The target is a PemK/MazF family toxin from a type II toxin-antitoxin system of Halobacteria. The site spans several strands, short helices and loops, mixing aromatic and charged side chains, and the starting binder was an 86-residue miniprotein with two helices and an N-terminal loop. All complexes here were modeled, so the structures and binding outcomes are predictions, not measurements.

Target sequence: MKYDRGDIVSLDDPYGNDKTRSAVVISDGRRPKHEDGTIRYNVVMLTSQVDEFGEHDWTQTLDATGDTVSGDSLLSDSVVEPWGTYVVREKNLTGPHAQLTDNGMKKVARSLANLVLR

Starting binder: QDFDDLTKEDKKRMKEVHDLIMKMLSARKKVRKKRPYSSKLRKMALDFILQARLFFNYNPGDEKAFKKVMKLGEKAVKKAEKELKQ

Co-folded model of the target and the binder:
């Protein structure tokens, strides 16, 4: 298992754009292997477009230094995209680039929960 | 739906839904500068976002699901644009 819950990783844009996106690993590494024996992670996408997304009821903004462990940072403040939760093979992830604090992960959990709790 | 199993056509549909999310959020932000969101706009936006998440994860190859989520998104954008003109 290369990645842990709370790791900041990058992957190819899920929407077919030619760019790399950041995401948070939200699985705890106890996920059973896929039927083909490959290791997969649940991730939630981040966006740096804080102005567009930071004012909505179901988003949470991660502070680039305040929500990462000491010595780590995101490239910029980022918003959790709760609509962008994906299952991704280990080989398609790059990182980890940083680790969220427990409080950072609570923000991620709140964003996902707010989408379903209404 | 595994990320690696997405076809080129699946990703094209996902891009259309995602672009509509961006358009809806941009319109909502403009409304918010003038006034609090109406309960109707808030509900329509949430309904669209929830269906988009389900579409991305379970149904990106399903034309019926695609049409449904696009219709919800178009309605949410239209509502936001109407409220912006008020």
């Amino acid at each position: 298992m290369k990645y842990d819950r709370g790791d900041i990783v990058s992957l190819d844009d899920p929407y077919g754009n030619d760019k790399t996106r950041s995401a948070v690993v939200i699985s705890d590494g106890r996920r059973p292997k896929h039927e083909d024996g490959t290791i997969r992670y649940n991730v939630v996408m981040l966006t740096s477009q804080v102005d567009e997304f930071g004012e909505h009821d179901w988003t949470q903004t991660l502070d680039a230094t305040g929500d990462t462990v000491s010595g780590d940072s995101l490239l910029s403040d980022s918003v959790v995209e709760p609509w962008g939760t994906y299952v991704v093979r280990e080989k398609n992830l790059t990182g980890p680039h940083a680790q969220l604090t427990d409080n950072g992960m609570k923000k991620v959990a709140r964003s996902l929960a707010n989408l379903v709790l209404r | 739906q595994d990320f690696d199993d997405l076809t080129k056509e699946d990703k094209k549909r996902m891009k259309e839904v995602h672009d509509l999310i961006m358009k809806m959020l941009s319109a909502r932000k403009k409304v918010r500068k003038k006034r609090p969101y109406s309960s109707k706009l808030r509900k329509m936006a949430l309904d669209f976002i929830l269906q988009a998440r389900l579409f991305f994860n379970y149904n990106p190859g399903d034309e019926k699901a695609f049409k449904k989520v696009m219709k919800l998104g178009e309605k949410a954008v239209k509502k936001a644009e109407k409220e912006l003109k008020q």

Mutant 1 combined H18L and R53H. Binder H18 had rested against target Y15, and R53 against target W83. The mutant was predicted to bind much more weakly than the start and had no reliable pose, so neither substitution could be singled out.

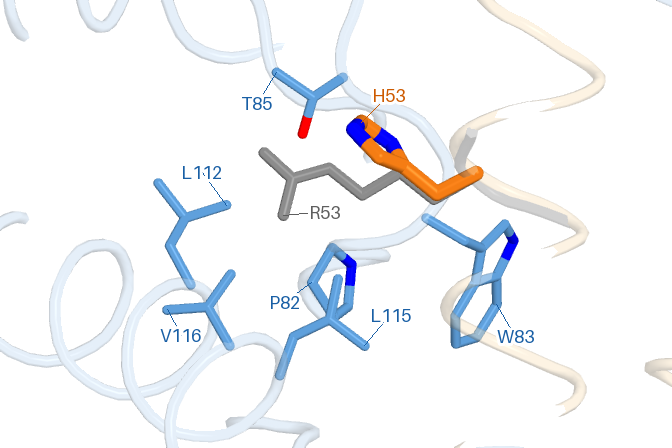
R53H near target W83 and L115, with the old side chain gray, the new one orange and target residues blue. Each close-up shows one of several predicted models, with close polar atoms joined by dashes; only those that persist from model to model count as bonds in the text.

Mutant 2 carried K15V and K29Y. K15 had touched target Y15 and hydrogen-bonded to N17, while K29 lay against target D51 and salt-bridged to E52. Predicted affinity decreased sharply, and the model could not settle on a placement. Removing two positive charges facing a largely acidic target may have contributed.

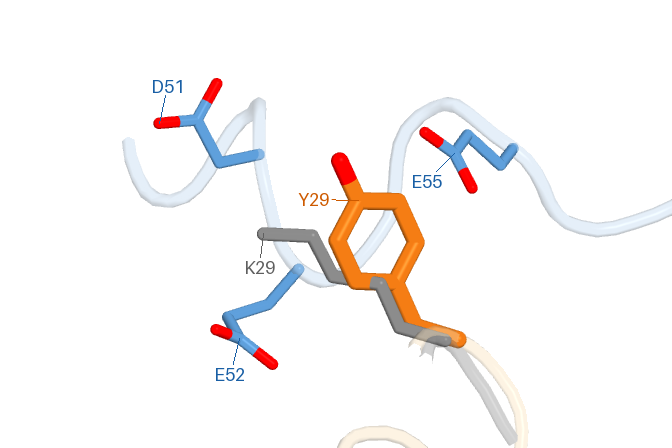
K29Y near target D51, E52 and E55, with the mutant laid onto the earlier design's pose.

Mutant 3 made M14A and L25F. M14 had spanned target Y15 and Y86, and L25 sat among target F53, H56, W58 and W83. The pair was predicted to weaken binding. F25 kept the same neighbors, but A14 reached only Y15, suggesting that position 14 needs length.

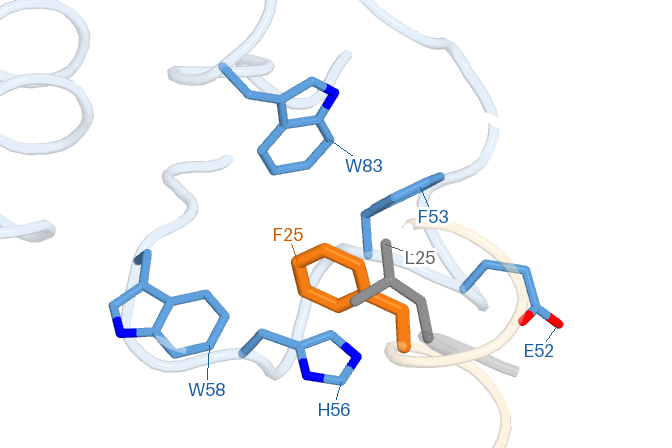
L25F among target F53, H56, W58 and W83.

Mutant 4 brought L6D, H18W, M22Y and L50Y. L6 had no steady partner, while the others touched target Y15, F53 and L115, respectively. These were expected to reduce affinity greatly. No trustworthy pose emerged, though three larger aromatics could plausibly have crowded the interface.

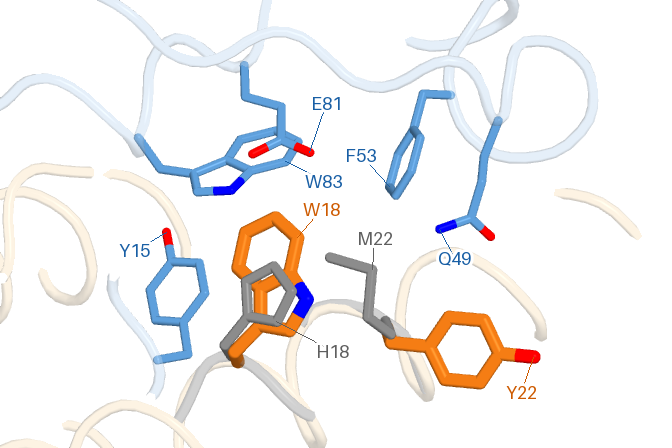
H18W and M22Y near target Y15, F53, E81 and W83, with the mutant laid onto the earlier design's pose.

Mutant 5 paired L6W, at that same unengaged position, with H18I, beside target Y15. It was predicted to bind far more weakly and again could not be placed with confidence. Every replacement of H18 had gone this way, hinting that its compact polar ring mattered, although it was never changed alone.

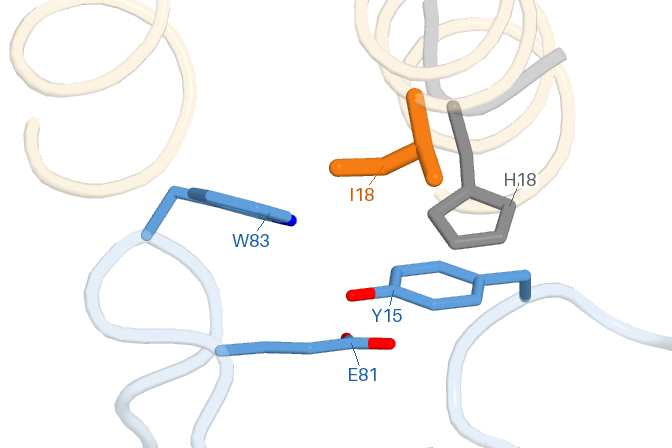
H18I near target Y15, E81 and W83.

Mutant 6 had K11L and K15S. K11 had only grazed target P14, Y15 and G16, while K15 bonded to target N17. Predicted affinity decreased. L11 leaned on G16 and S15 on Y15, but the N17 bond disappeared, as did binder F3's backbone bond to target V87. Long, basic side chains may suit this loop better.

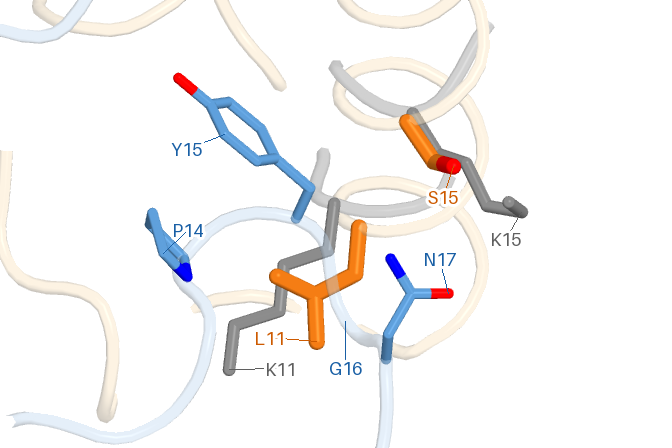
K11L and K15S beside target P14, Y15, G16 and N17.

Mutant 7 combined D5E, K15V, L25S and R42Y. D5 had brushed target R89, K15 met target Y15 and N17, L25 filled the target's aromatic cluster, and R42 paired with target D57. The set was predicted to weaken binding greatly, leaving no credible pose. A small polar serine among those rings is one likely liability.

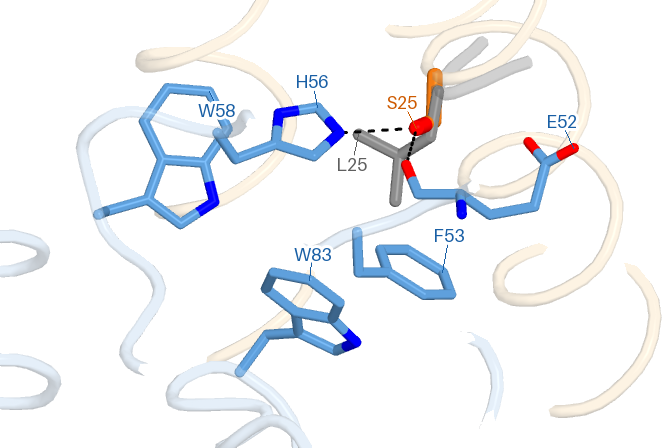
L25S among target F53, H56, W58 and W83.

Mutant 8 introduced K11R, R28L, K43E and L46Y. K11 and K43 had made little or no contact, R28 had bonded to target H56 and touched W58, and L46 lay against target W58, L115 and R118. Predicted affinity increased, and all four were carried into the running best.

R11 now hydrogen-bonded to the target's P14 backbone. L28 kept the W58 contact, while binder Y37 took up a bond to H56. Y46 lay against W58 and R118, and E43 brought a negative charge near R118. Any of these could have helped.

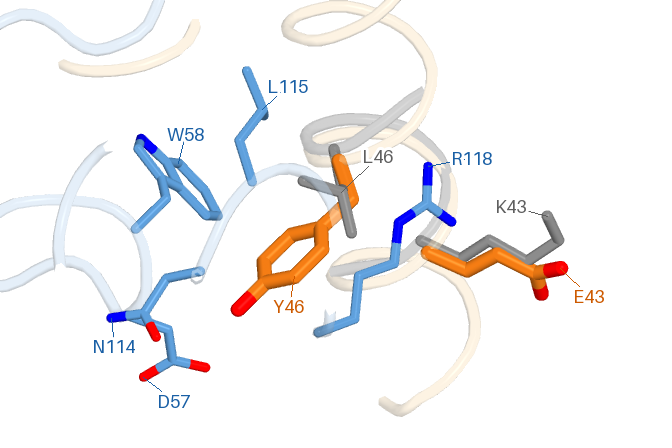
L46Y and K43E near target D57, W58, L115 and R118.

Mutant 9 added F3I and F56L. F3 had touched target L11, P14, Y86 and V88 and backbone-bonded to V87, while F56 met target Y15 and W83. It was predicted to bind more tightly and became the running best. I3 gave up only L11, and L56 kept W83. Binder Q1 and D4 gained bonds to the target backbone at V87 and R89, so the smaller, strand-favoring isoleucine may have seated the N-terminal loop better.

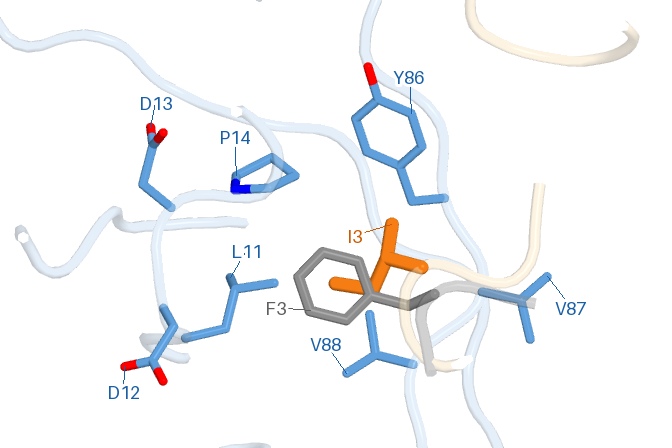
F3I near target L11, P14, Y86, V87 and V88.

Mutant 10 tried I3Y and M14S. I3 had nestled against target P14, Y86 and V88, and M14 against Y15 and Y86. A large decrease in predicted affinity followed. Y3 reached target L11, N92 and the D12 backbone, but neither new residue touched Y86, which may have outweighed those gains.

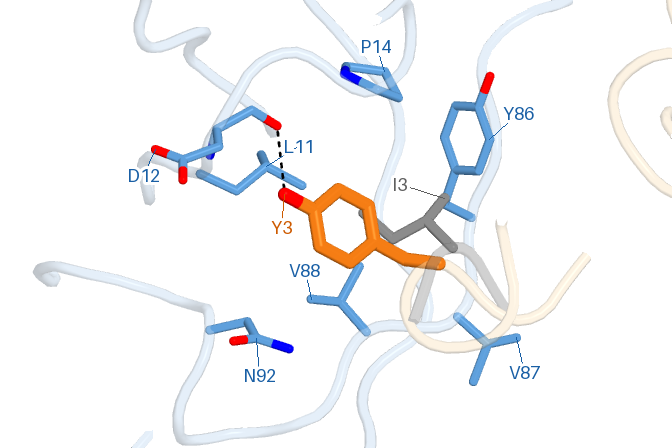
I3Y near target L11, D12, P14, Y86, V88 and N92.

Mutant 11 carried Q1F, R11I, R53I and L56M. Q1 and R11 had bonded to the target backbone at V87 and P14, R53 touched target W83 and L115, and L56 touched W83. Together they were expected to reduce affinity substantially. F1 kept its backbone bond, but I11 lost the P14 bond, I53 lost L115, and M56 made only glancing contacts. Binder I3 also lost its V87 bond, so the damage looked distributed.

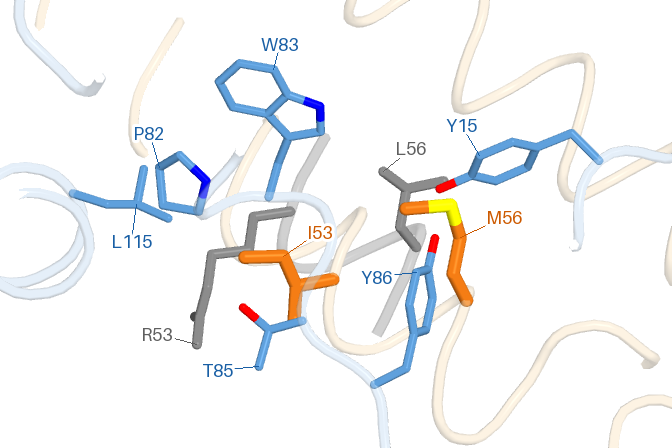
R53I and L56M near target Y15, W83, Y86 and L115.

Mutant 12 made A45H and I49F. A45 had skimmed target W58, and I49 sat against target W58, W83 and L115. Predicted affinity was essentially unchanged, so neither was kept. H45 stayed peripheral and F49 retained the isoleucine's partners, suggesting room for a larger hydrophobic residue.

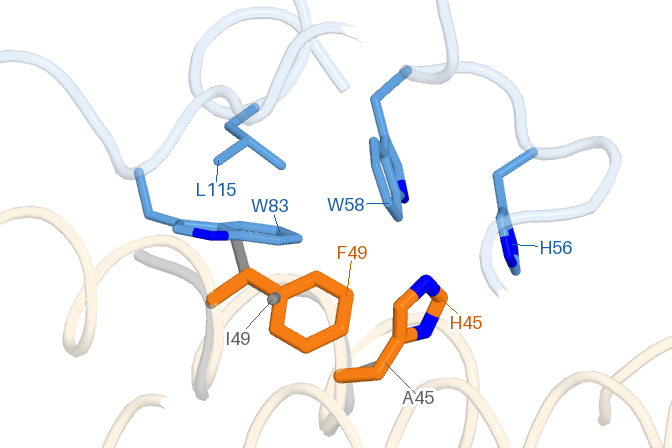
I49F and A45H near target H56, W58, W83 and L115.

Mutant 13 combined M14I, K29L, R42Y and N57Q. The old residues had engaged, in order, target Y15 and Y86, D51 and E52, D57, and the W83 backbone. It was predicted to bind much more weakly. I14 missed Y86, L29 and Q57 lost their backbone bonds, and Y42 traded the salt bridge for contact with target W58 and R118. Several losses probably added up.

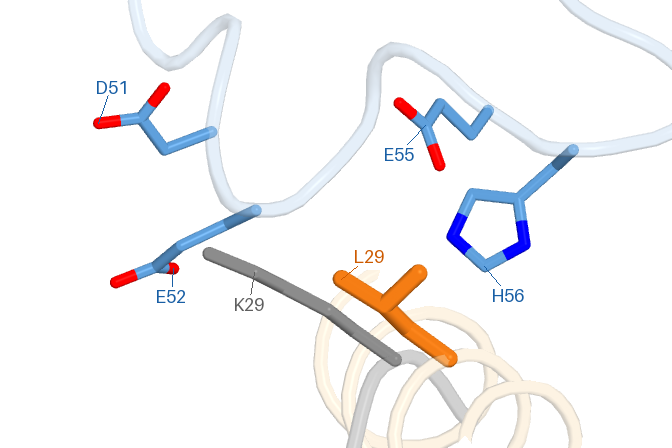
K29L near target D51, E52, E55 and H56.

Mutant 14 had M14V, K29H, D47I and I49V. M14 had reached target Y86, K29 bonded to the target's D51 backbone, D47 salt-bridged to target R118, and I49 touched target W58, W83 and L115. Predicted affinity decreased steeply. H29 kept the D51 bond and added one to target E55, but V14 missed Y86, V49 missed W83, and I47 had no steady partner. Shorter side chains and the lost charge pair were plausible causes.

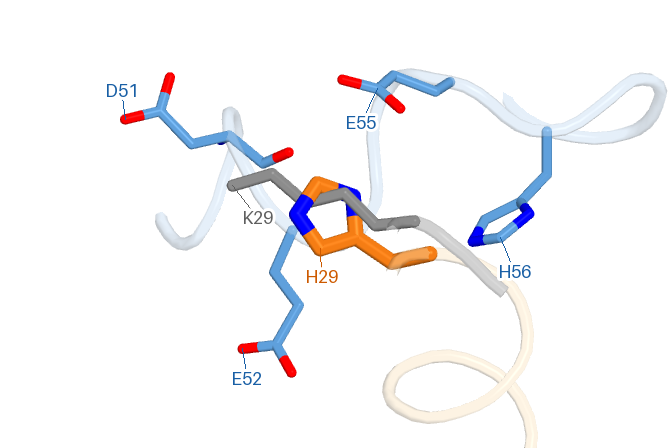
K29H near target D51, E52, E55 and H56.

Mutant 15 paired K29E, where lysine faced target D51 and E52, with I49K, where isoleucine met target W58, W83 and L115. This was predicted to weaken binding. E29 hardly reached E52, as like charges would suggest. K49 bonded to the target's N114 backbone but lost W83 and put a charge into a hydrophobic patch.

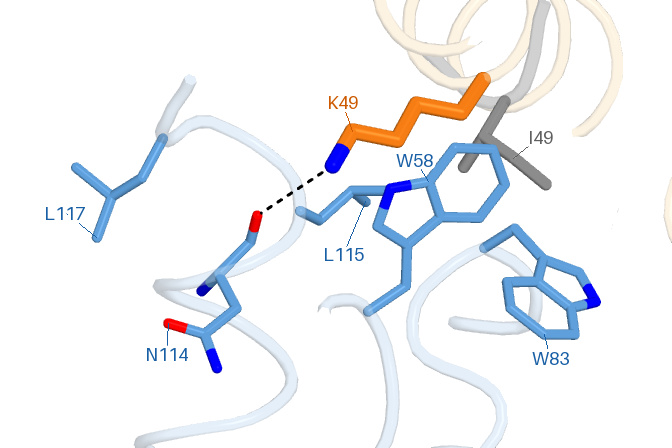
I49K near target W58, W83, N114 and L115.

Mutant 16 carried K15R and R42P. K15 had contacted target Y15 and N17, and R42 had paired with target D57. It was predicted to bind about as tightly as the running best, which stayed in place. R15 bonded to the Y15 backbone, while P42 had no steady contact. The D57 salt bridge therefore seemed dispensable, at least in this combination.

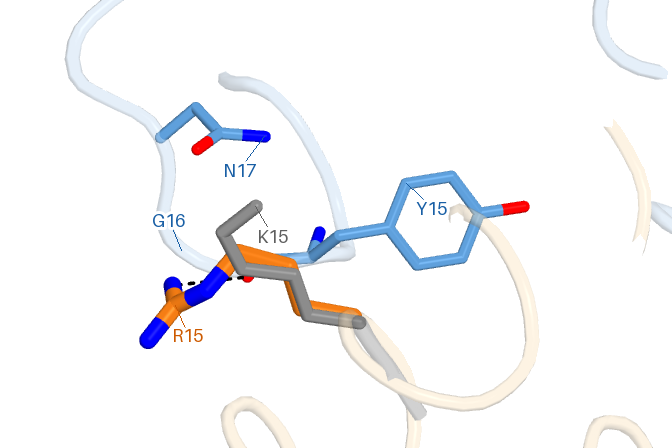
K15R beside target Y15, G16 and N17.

Mutant 17 made Q1E and Y37F. Q1 had backbone-bonded to target V87, and Y37 had bonded to target H56. Predicted affinity held about level, and neither was adopted. Both contacts vanished, perhaps offset by new ones from binder D2 to target R89 and from binder N57 to the target's T85 backbone.

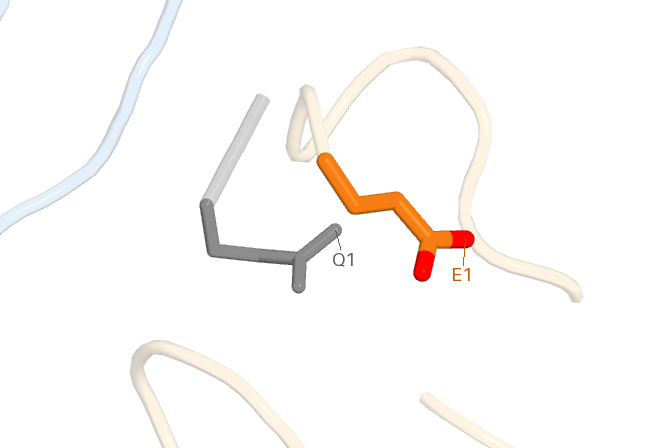
Q1E, with the old binder laid onto the new pose and no target residue close enough to draw.

Mutant 18 combined A45G and R53H. A45 had lightly touched target W58, and R53 had rested on target W83 and L115. The pair was predicted to strengthen binding and became the running best. H53 kept both contacts and added a hydrogen bond to the W83 backbone, while binder M24 gained contact with W58. That bond is an appealing explanation, though glycine's share is unknown. R53H had also appeared in mutant 1, which casts more suspicion on H18L there, albeit in a different background.

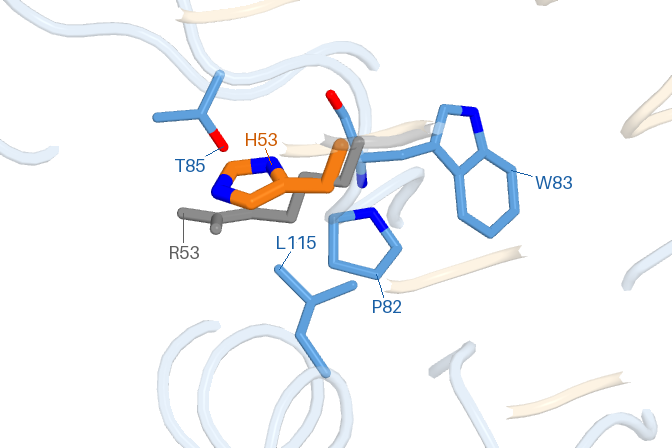
R53H near target P82, W83, T85 and L115.

Mutant 19 tried R32H and E43W. R32 had grazed target E55, and E43 by now formed a salt bridge with target R118. The substitutions were expected to reduce affinity. H32 had no steady partner, and W43 lay against R118 without the charge pairing, the likelier loss.

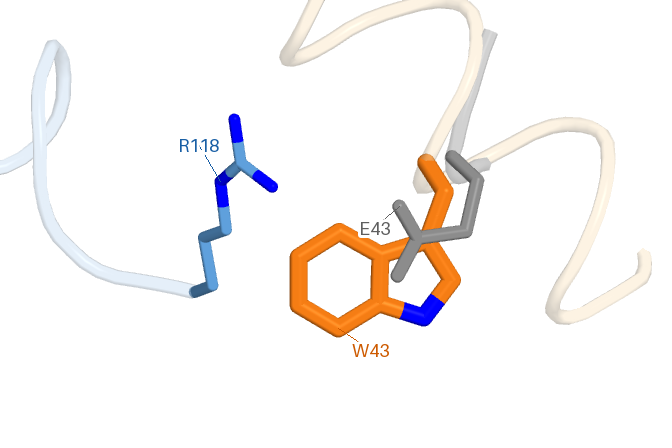
E43W beside target R118.

The overall best was mutant 18, carrying F3I, K11R, R28L, K43E, A45G, L46Y, R53H and F56L. It had a confidently modeled interface and was predicted to bind far more tightly than the start.

Final binder: QDIDDLTKEDRKRMKEVHDLIMKMLSALKKVRKKRPYSSKLREMGYDFILQAHLFLNYNPGDEKAFKKVMKLGEKAVKKAEKELKQ

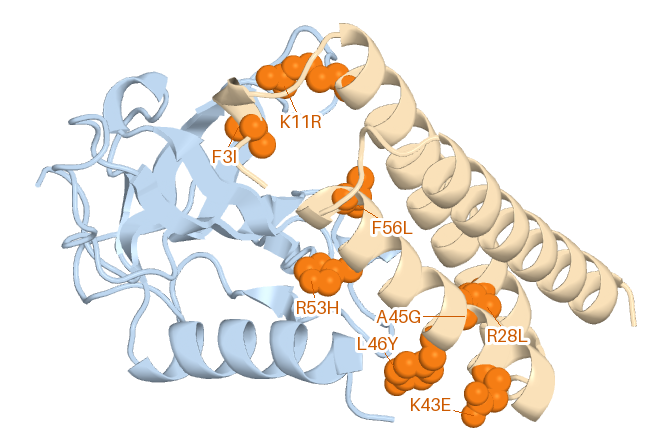
The final complex, with the target pale blue, the binder pale orange and side chains that differ from the start as orange spheres.

Overall, the predictions favored hydrophobic coverage of target W58 and W83, supplied by binder I21, M22, L25, L28, Y46, I49 and L56, with histidine at 53 bonding to the W83 backbone. Around target Y15 and Y86, they favored methionine at binder position 14, histidine at 18, and long basic residues at 11 and 15. The binder's N-terminal loop did best with isoleucine at 3 against the target's V87 strand. At the edges, complementary charges were preferred: binder D2, D4 and D5 toward target R40 and R89, K29 toward target E52, and E43 and D47 toward target R118.

The predictions disfavored shortening or branching M14, replacing H18 or K29, putting valine or lysine at 49, and removing the acids facing R118. Since substitutions always came in groups, each of these preferences remains an inference.